Reading a minibinder's interface with RecT

An arginine on a strand of the target stands out at this site, offering a positive charge and hydrogen bonds beside a stretch of greasy side chains. The target is the recombinase RecT from Arsenophonus, possibly just one domain of it, and the binder is an 81-residue miniprotein. All the structures and binding effects here come from computation, and none from measurement.

Target: MNTELQTMNNVYTNLQSVIMQQGIASLLPAQVTPEQFTRTAATALIENAELQKADKQSLVLALTRCAKDGLMPDGREAALVVRSTKVNNQFVKKAVYMPMVDGVIKRARQSGQVANIIAKVVYAQDEFE

Starting binder: ISFEDIVDMFRLMFENMPYVRVTADERNIHLSEYVPEDYPPDELPFFGRGGRRRASELIFRLPTEEDREEFQRLWELLRNQ

Folding the sequences together gives this model.
Amino acid sequence: MNTELQTMNNVYTNLQSVIMQQGIASLLPAQVTPEQFTRTAATALIENAELQKADKQSLVLALTRCAKDGLMPDGREAALVVRSTKVNNQFVKKAVYMPMVDGVIKRARQSGQVANIIAKVVYAQDEFE
Amino acid sequence: ISFEDIVDMFRLMFENMPYVRVTADERNIHLSEYVPEDYPPDELPFFGRGGRRRASELIFRLPTEEDREEFQRLWELLRNQ
């Protein structure tokens, strides 16, 4: 318990420093505080240990892109995922920002360029009948 | 702003989510994904993992056919980079 709490505090503090020092906080829309964004990103890192092992520059870039799009990296609006990329004959783990369904809908509505959005889901059990 | 920002998001999804499809008809852009049973367990599908195999679709209806044609043009351009 103390180790987990201490790990969360360390992740949060390190991310807060990165987000402030790299100018990521200035990219956030007015309704999203740097604290909310940082907390959400820290939670994503805790829940996915491979993200903590990812290349630091790629994580900074992914957070920058997520903040620029005004999306929370909560697995609903956006996600931070790990991809292995081959660089100079070795695989490097990189963090990648990925918009998710709620984020795509949010940005499409914000753009003013879309008249309507319709969502359809087909469950597997519907096909069994 | 712009179709360009939305198309770039679709490009990112296409590059990172192997079962995402982008298709078009008259005034609509269809973003679809089928999540097969063997989807990698450490990967996150665009529509989320619902615990069962399923197909999901977002349909973006654009104001005019000319808007849909422009969206499709940008998609083809960016996809081929």
């Amino acid at each position: 318990m103390n180790t987990e709490l201490q790990t969360m505090n360390n992740v949060y503090t390190n991310l807060q420093s990165v987000i402030m020092q790299q100018g990521i906080a200035s990219l956030l829309p007015a309704q999203v505080t740097p604290e909310q964004f940082t907390r959400t990103a820290a939670t994503a890192l805790i829940e996915n240990a491979e993200l903590q092992k990812a290349d630091k520059q790629s994580l900074v870039l992914a957070l920058t892109r997520c903040a620029k799009d005004g999306l929370m990296p909560d697995g609903r609006e956006a996600a931070l995922v790990v991809r292995s990329t081959k660089v100079n004959n070795q695989f490097v783990k990189k963090a990648v920002y990925m918009p998710m369904v709620d984020g795509v809908i949010k940005r499409a509505r914000q753009s003013g360029q879309v008249a309507n959005i319709i969502a359809k889901v087909v469950y597997a059990q519907d096909e069994f009948e | 702003i712009s179709f360009e920002d939305i198309v770039d998001m679709f490009r990112l999804m296409f590059e990172n989510m192997p079962y995402v499809r982008v298709t078009a008809d008259e005034r609509n852009i269809h973003l679809s994904e089928y999540v097969p049973e063997d989807y990698p367990p450490d990967e996150l599908p665009f529509f989320g993992r619902g615990g069962r195999r399923r197909a999901s679709e977002l349909i973006f209806r654009l104001p005019t056919e000319e808007d849909r044609e422009e969206f499709q043009r940008l998609w083809e351009l960016l996809r081929n980079q």

That arginine is Arg83, and it forms a salt bridge with the binder's Glu43. The binder's first helix and a loop cover the target's Pro99, Met100, Val101 and Val104, while its third strand pairs with the target strand around Lys120. Each step mutates the best design so far, called the reference, and is compared with it.

Q: The binder's Ile1 grazes the target's Ser111 and Gln113, Ile6 grazes Ala108, Ser111 and Val114, and Asp67 has no steady partner. What follows from Ile1 to Tyr, Ile6 to Leu and Asp67 to Leu?

A: The predicted effect is strongly positive, and this becomes the reference. Tyr1 hydrogen-bonds to the target's Lys68 backbone and lies against Asp69, Arg107 and Gln110. Leu6 rests on Arg107 and Ala108, and Leu67 on Gln113. Firmer packing probably helps, though the credit cannot be divided.

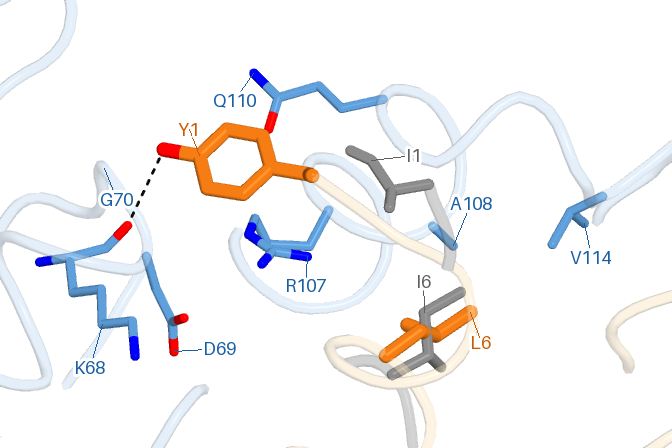
Ile1 to Tyr and Ile6 to Leu near Lys68, Asp69, Arg107 and Ala108, with old side chains gray, new ones orange and target residues blue. Dashes in these pictures mark polar contacts in a single prediction; a bond that most other predictions lack is treated as absent in the text.

Q: The binder's Asn16, in the first helix, makes a backbone hydrogen bond to Arg83 and touches Val96 and Met98. What about Asn16 to Thr?

A: This is expected to enhance affinity, and it joins the reference. Thr16 keeps the bond but gives up the packing. Elsewhere, Tyr1 gains a bond to the target's Gly70 backbone, Met9 reaches Asp69 and Met17 reaches Pro99, so the helix may sit better.

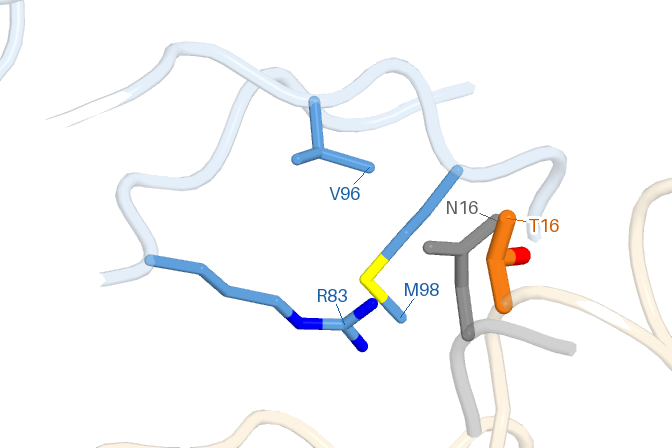
Asn16 to Thr beside the target's Arg83, Val96 and Met98.

Q: The binder's Glu57 meets Lys120 through backbone pairing, packing and a salt bridge, while Leu67 leans on Gln113. Do Glu57 to Ser and Leu67 to Lys matter?

A: Predicted affinity is about the same, so the reference stands. Ser57 keeps only the backbone pairing, while Lys67 keeps its packing and adds a hydrogen bond to Gln113. A loss and a gain may cancel, or both may be minor.

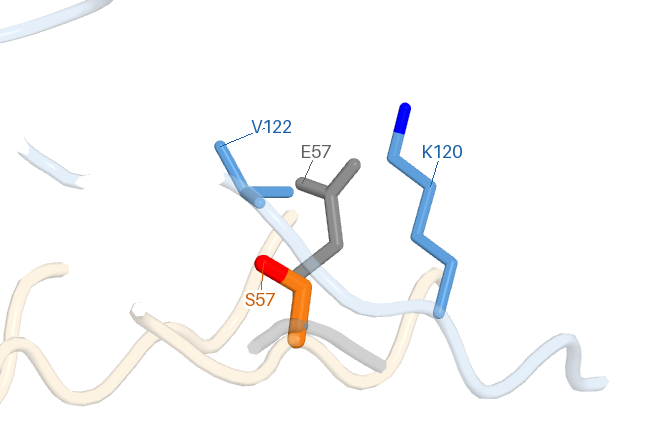
Glu57 to Ser with the target's Lys120 and Val122.

Q: Ser56, on the binder's third strand, only brushes Lys120 and Val121. How does Ser56 to Asp fare?

A: The binder is far less likely to bind, by the model. Asp56 brushes Lys120 and Val122, a difference too small to explain this. Aspartate's poor fit to strands may contribute.

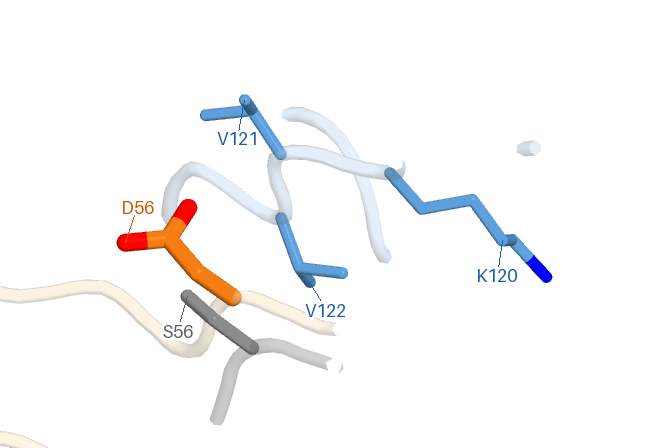
Ser56 to Asp near the target's Lys120, Val121 and Val122.

Q: Farther along that strand, Arg61 pairs with the backbone of the target's Ala115 and Asn116 and lies against Asn116. What does reversing the charge, Arg61 to Glu, do?

A: The predicted effect is neutral, and Arg61 stays. Glu61 makes the same contacts, although neighboring Leu62 loses Val114. The backbone seems to matter more here than the charge.

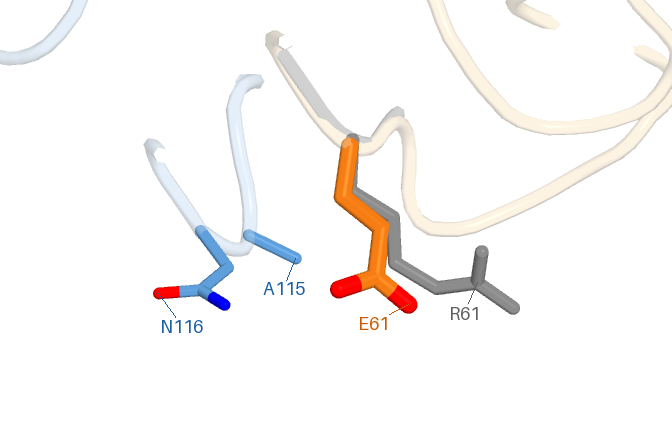
Arg61 to Glu beside the target's Ala115 and Asn116.

Q: Phe10, in the binder's first helix, lightly touches Val104, and Glu57 has its salt bridge to Lys120. Where do Phe10 to Ile and Glu57 to His lead?

A: Together they are expected to reduce affinity. Ile10 has no steady target contact, and His57 retains just the backbone pairing. Either loss could be responsible.

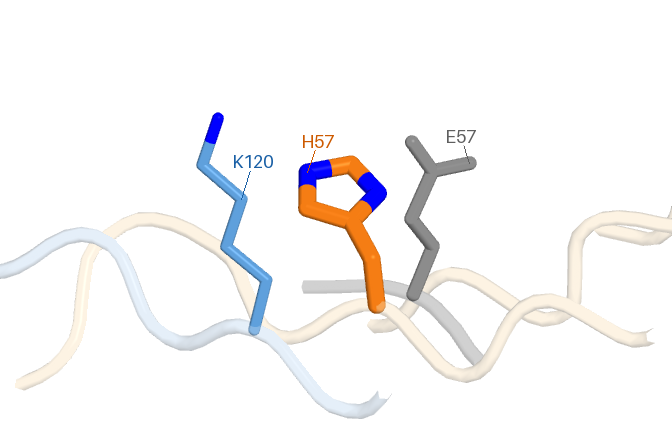
Glu57 to His next to the target's Lys120.

Q: The binder's Leu6 sits on Arg107 and Ala108, and Arg54 on Tyr123. Suppose both become aromatic, Leu6 to Phe and Arg54 to Phe?

A: The model makes binding less likely. Both rings keep the old partners and Phe6 adds Val114, while Met9 loses Asp69. The larger residue might nudge the helix, but the contacts give no clear explanation.

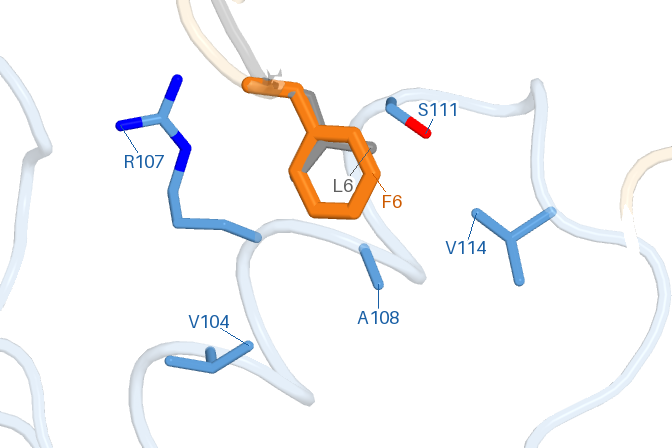
Leu6 to Phe among the target's Arg107, Ala108 and Val114.

Q: The binder's Tyr1 bonds to the backbone of Lys68 and Gly70 and lies against Asp69 and Arg107, with Leu6 nearby on Arg107 and Ala108. What comes of Tyr1 to Leu with Leu6 to Ile?

A: The predicted effect is negative. Ile6 keeps the same partners, but Leu1 touches only Gln110, and a new salt bridge from the binder's Asp5 to Arg107 does not rescue the design. The missing tyrosine is a plausible cause, though not isolated.

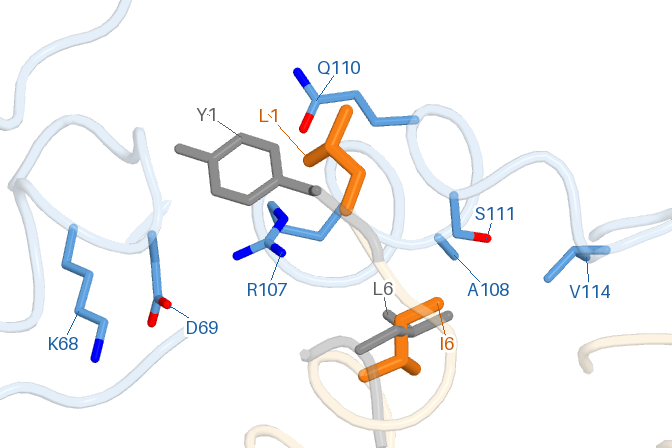
Tyr1 to Leu and Leu6 to Ile near the target's Lys68, Arg107, Ala108 and Gln110.

Q: And Tyr1 to Ile alone, starting from those same contacts with Lys68, Asp69, Gly70 and Arg107?

A: Affinity is expected to fall. Ile1 settles against Arg107, Gln110 and Ser111 without the hydrogen bonds, and Met9 loses Asp69. This isolates the value of tyrosine, probably because it offers both a ring for packing and a hydroxyl for bonding.

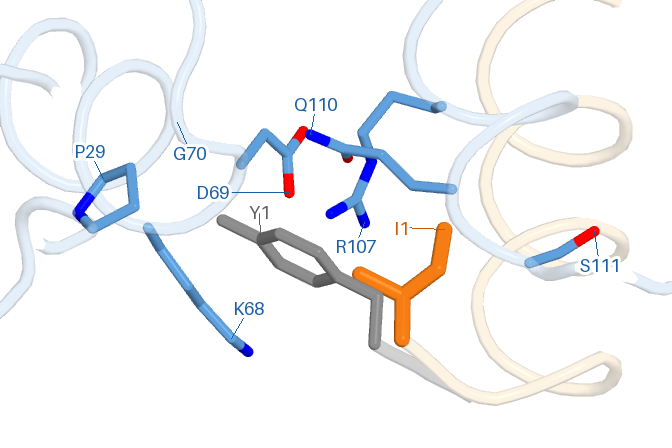
Tyr1 to Ile with the target's Lys68, Asp69, Gly70, Arg107, Gln110 and Ser111.

Q: The binder's Thr16 has its backbone bond to Arg83, and Arg53, on the third strand, skims Tyr123 and Ala124. What happens with Thr16 to Asp and Arg53 to Leu?

A: The predicted effect is strongly negative. Asp16 keeps the bond, but the binder shifts, Leu53 lands on Val101, Ile105 and Ala119, and Tyr1 loses Asp69 and Gly70. Leucine may be competing for the patch that Leu58 covered at the start, though Asp16 could share the blame.

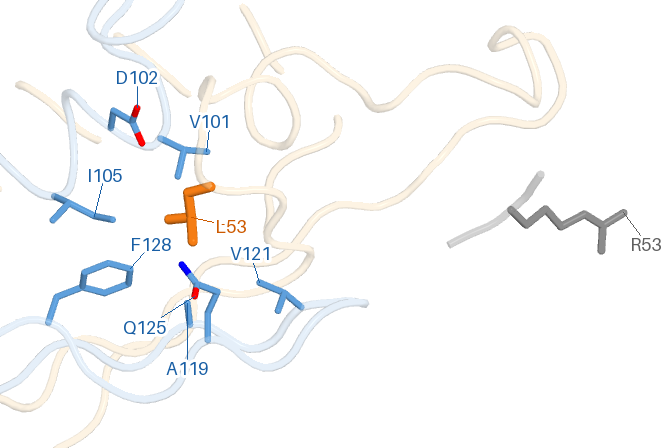
Arg53 to Leu near the target's Val101, Ile105 and Ala119, with the old binder laid onto the new pose.

Q: The binder's Glu57 reaches Lys120 with both backbone and side chain. What of Glu57 to Asp, the same charge on a shorter arm?

A: This is expected to reduce affinity. Only the backbone pairing remains. Serine also lost the salt bridge, with no net cost when accompanied by Lys67, so aspartate's weak preference for strands may be part of the reason.

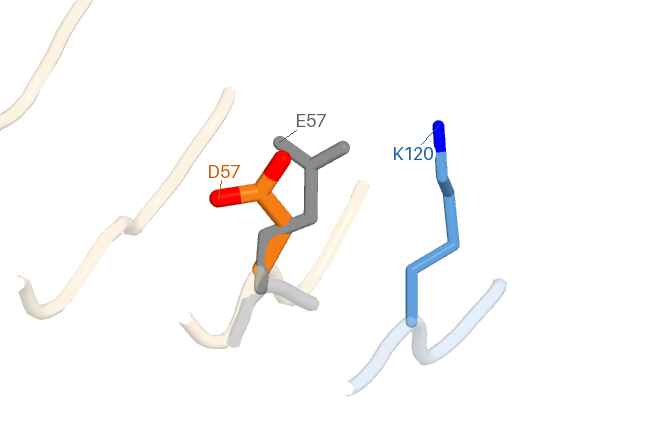
Glu57 to Asp beside the target's Lys120.

Q: Glu43, in a binder loop, lies against Arg83 and forms a salt bridge with it. How does the model respond to Glu43 to Arg?

A: It finds the binder less likely to bind. The bridge gives way to two positive charges close together, which presumably repel. Unlike position 61, this one faces a charged partner.

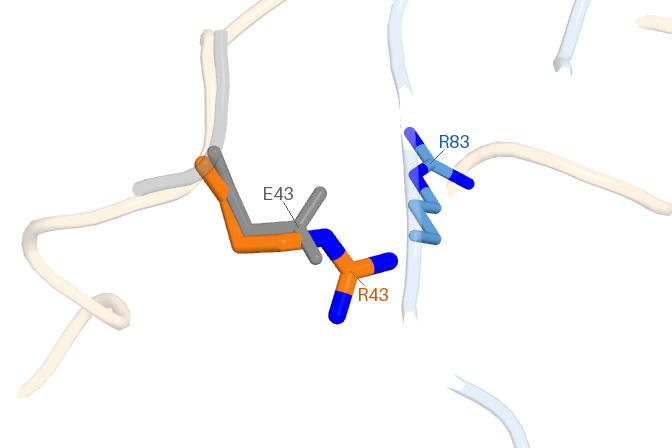
Glu43 to Arg facing the target's Arg83.

Q: The binder's Tyr1 holds the target loop around Asp69, Met9 touches Asp69, Pro99, Val104 and Arg107, and Phe46 covers Pro99, Met100, Val101 and Val104. What results from Tyr1 to Glu, Met9 to Gln and Phe46 to Trp?

A: A large drop in affinity is predicted. Glu1 has no steady partner, and Gln9 keeps only Arg107. Trp46 retains most of the packing and bonds to the Pro99 backbone. The losses at positions 1 and 9 look the likelier causes, but tryptophan is not tested alone.

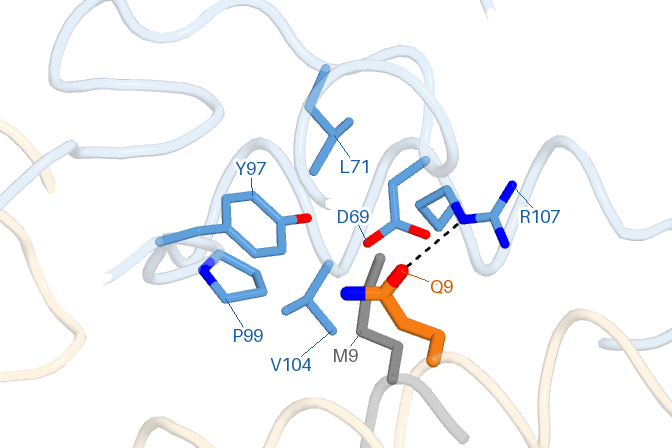
Met9 to Gln among the target's Asp69, Pro99, Val104 and Arg107.

Q: Two binder loop prolines make only glancing contact, Pro18 with Arg83 and Pro63 with Gln113 and Ala115. What do Pro18 to Glu and Pro63 to Leu bring?

A: Binding becomes far less likely, by the model. The binder adopts a different pose, and neither new residue holds the target steadily. Proline restricts the backbone, so one or both may have been shaping the loops.

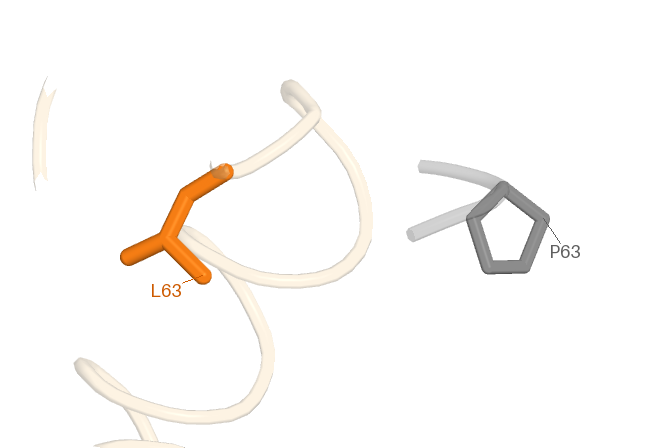
Pro63 to Leu, with the old binder laid onto the new pose and no target residue close enough to draw.

Q: The binder's Phe10 just reaches Val104. How does another ring do, with Phe10 to His?

A: The predicted effect is negative. His10 still grazes Val104, but Tyr1, Met17 and Leu44 lose contacts. Since the design with isoleucine here also fared worse, a large nonpolar ring may support the binder's own packing.

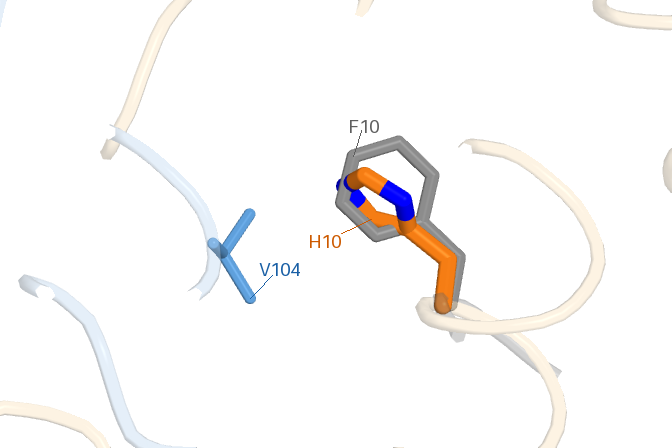
Phe10 to His near the target's Val104.

Q: The binder's Met13 rests on Pro99 and Val104, and Leu44, in a loop, on Val81 and Met100. What about Met13 to Val and Leu44 to Ile?

A: The pair is expected to enhance affinity and enters the reference. Val13 keeps only Pro99, and Ile44 only Met100. However, Phe46 gains a backbone hydrogen bond with Val101, Leu58 meets Val101 and Leu12 meets Pro99. The branched side chains may let their neighbors settle closer, although Tyr1 loses Gly70 and Met17 loses Pro99.

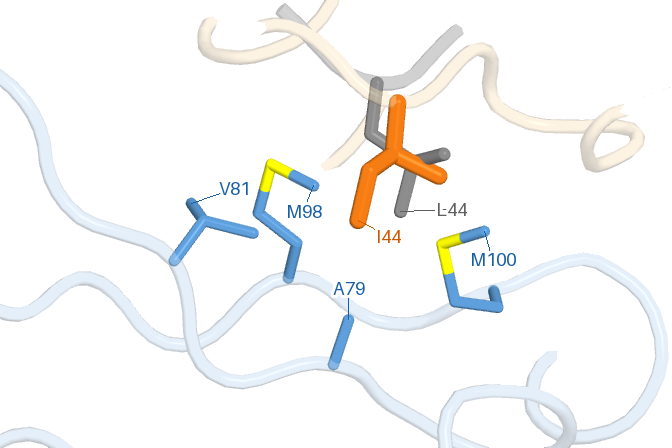
Leu44 to Ile with the target's Val81, Met98 and Met100.

Q: Phe47, in the same binder loop, lies against Val101. What is the effect of Phe47 to Gly?

A: By the model, it is strongly negative. Gly47 has no steady contact, and distant Tyr1 loses its hold on Asp69. Removing the ring probably both uncovers Val101 and loosens the loop.

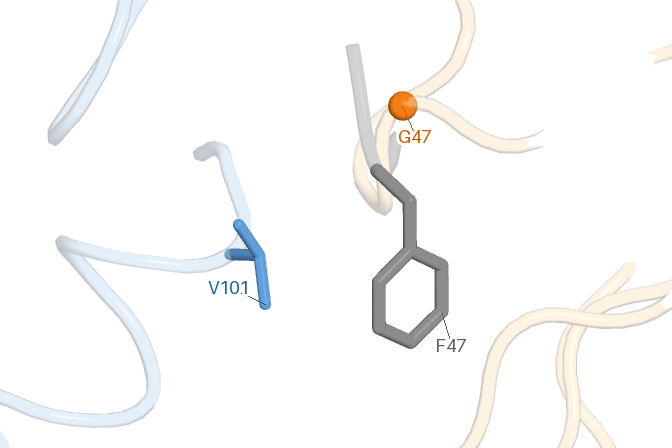
Phe47 to Gly beside the target's Val101.

Q: The binder's Met9 touches Asp69, Leu71, Pro99, Val104 and Arg107. On the third strand, Leu58 covers Val101, Ile105 and Ala119, and Phe60 covers Val104, Ala108, Val114 and Ile117. What follows from Met9 to Gln, Leu58 to Trp and Phe60 to His?

A: These are expected to reduce affinity greatly. The pose changes, and although Gln9 hydrogen-bonds to Asp69, neither Trp58 nor His60 keeps a steady contact. Extra bulk and polarity probably suit this greasy surface poorly, but no single mutation can be blamed.

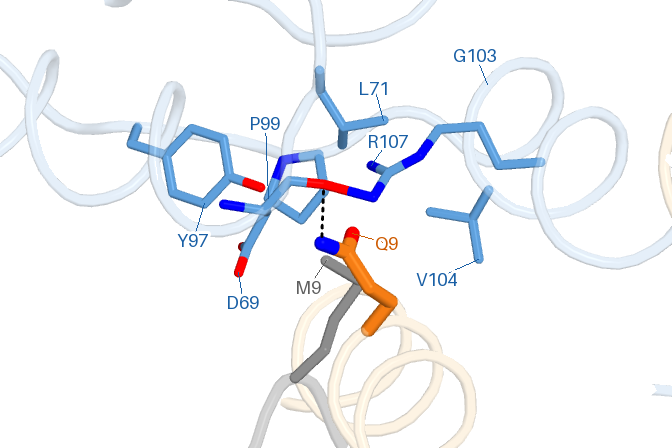
Met9 to Gln near the target's Asp69, Leu71, Pro99, Val104 and Arg107.

The best design overall carries Tyr1, Leu6, Val13, Thr16, Ile44 and Leu67. It is predicted to bind far better than the starting binder, with a confidently modelled interface.

Final binder: YSFEDLVDMFRLVFETMPYVRVTADERNIHLSEYVPEDYPPDEIPFFGRGGRRRASELIFRLPTEELREEFQRLWELLRNQ

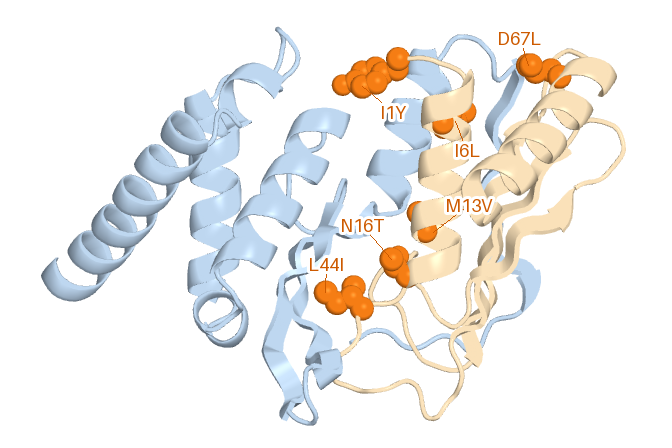
The final complex, with the target pale blue, the binder pale orange and the side chains that differ from the start as orange spheres.

The predictions favor a binder that covers the target's nonpolar surface, from Pro99 through Val101 and Val104 to Ile117, with Met9, Phe46, Phe47, Leu58 and Phe60. They favor Phe10, Val13 and Ile44 alongside, and Leu6 against Arg107 and Ala108. At the edges they prefer tyrosine at position 1 for the target's Asp69 loop, and Thr16 and an acidic residue 43 for Arg83. The third strand should keep its backbone pairing along the target's Ala115 to Tyr123, where position 61 tolerates either charge.

The predictions argue against aspartate at binder positions 56 and 57, a positive charge facing Arg83, and removing the ring of Tyr1 or Phe47. On the weaker evidence of combined mutations, they also discourage polar replacements in the greasy center, a leucine at position 53, and replacing the loop prolines 18 and 63.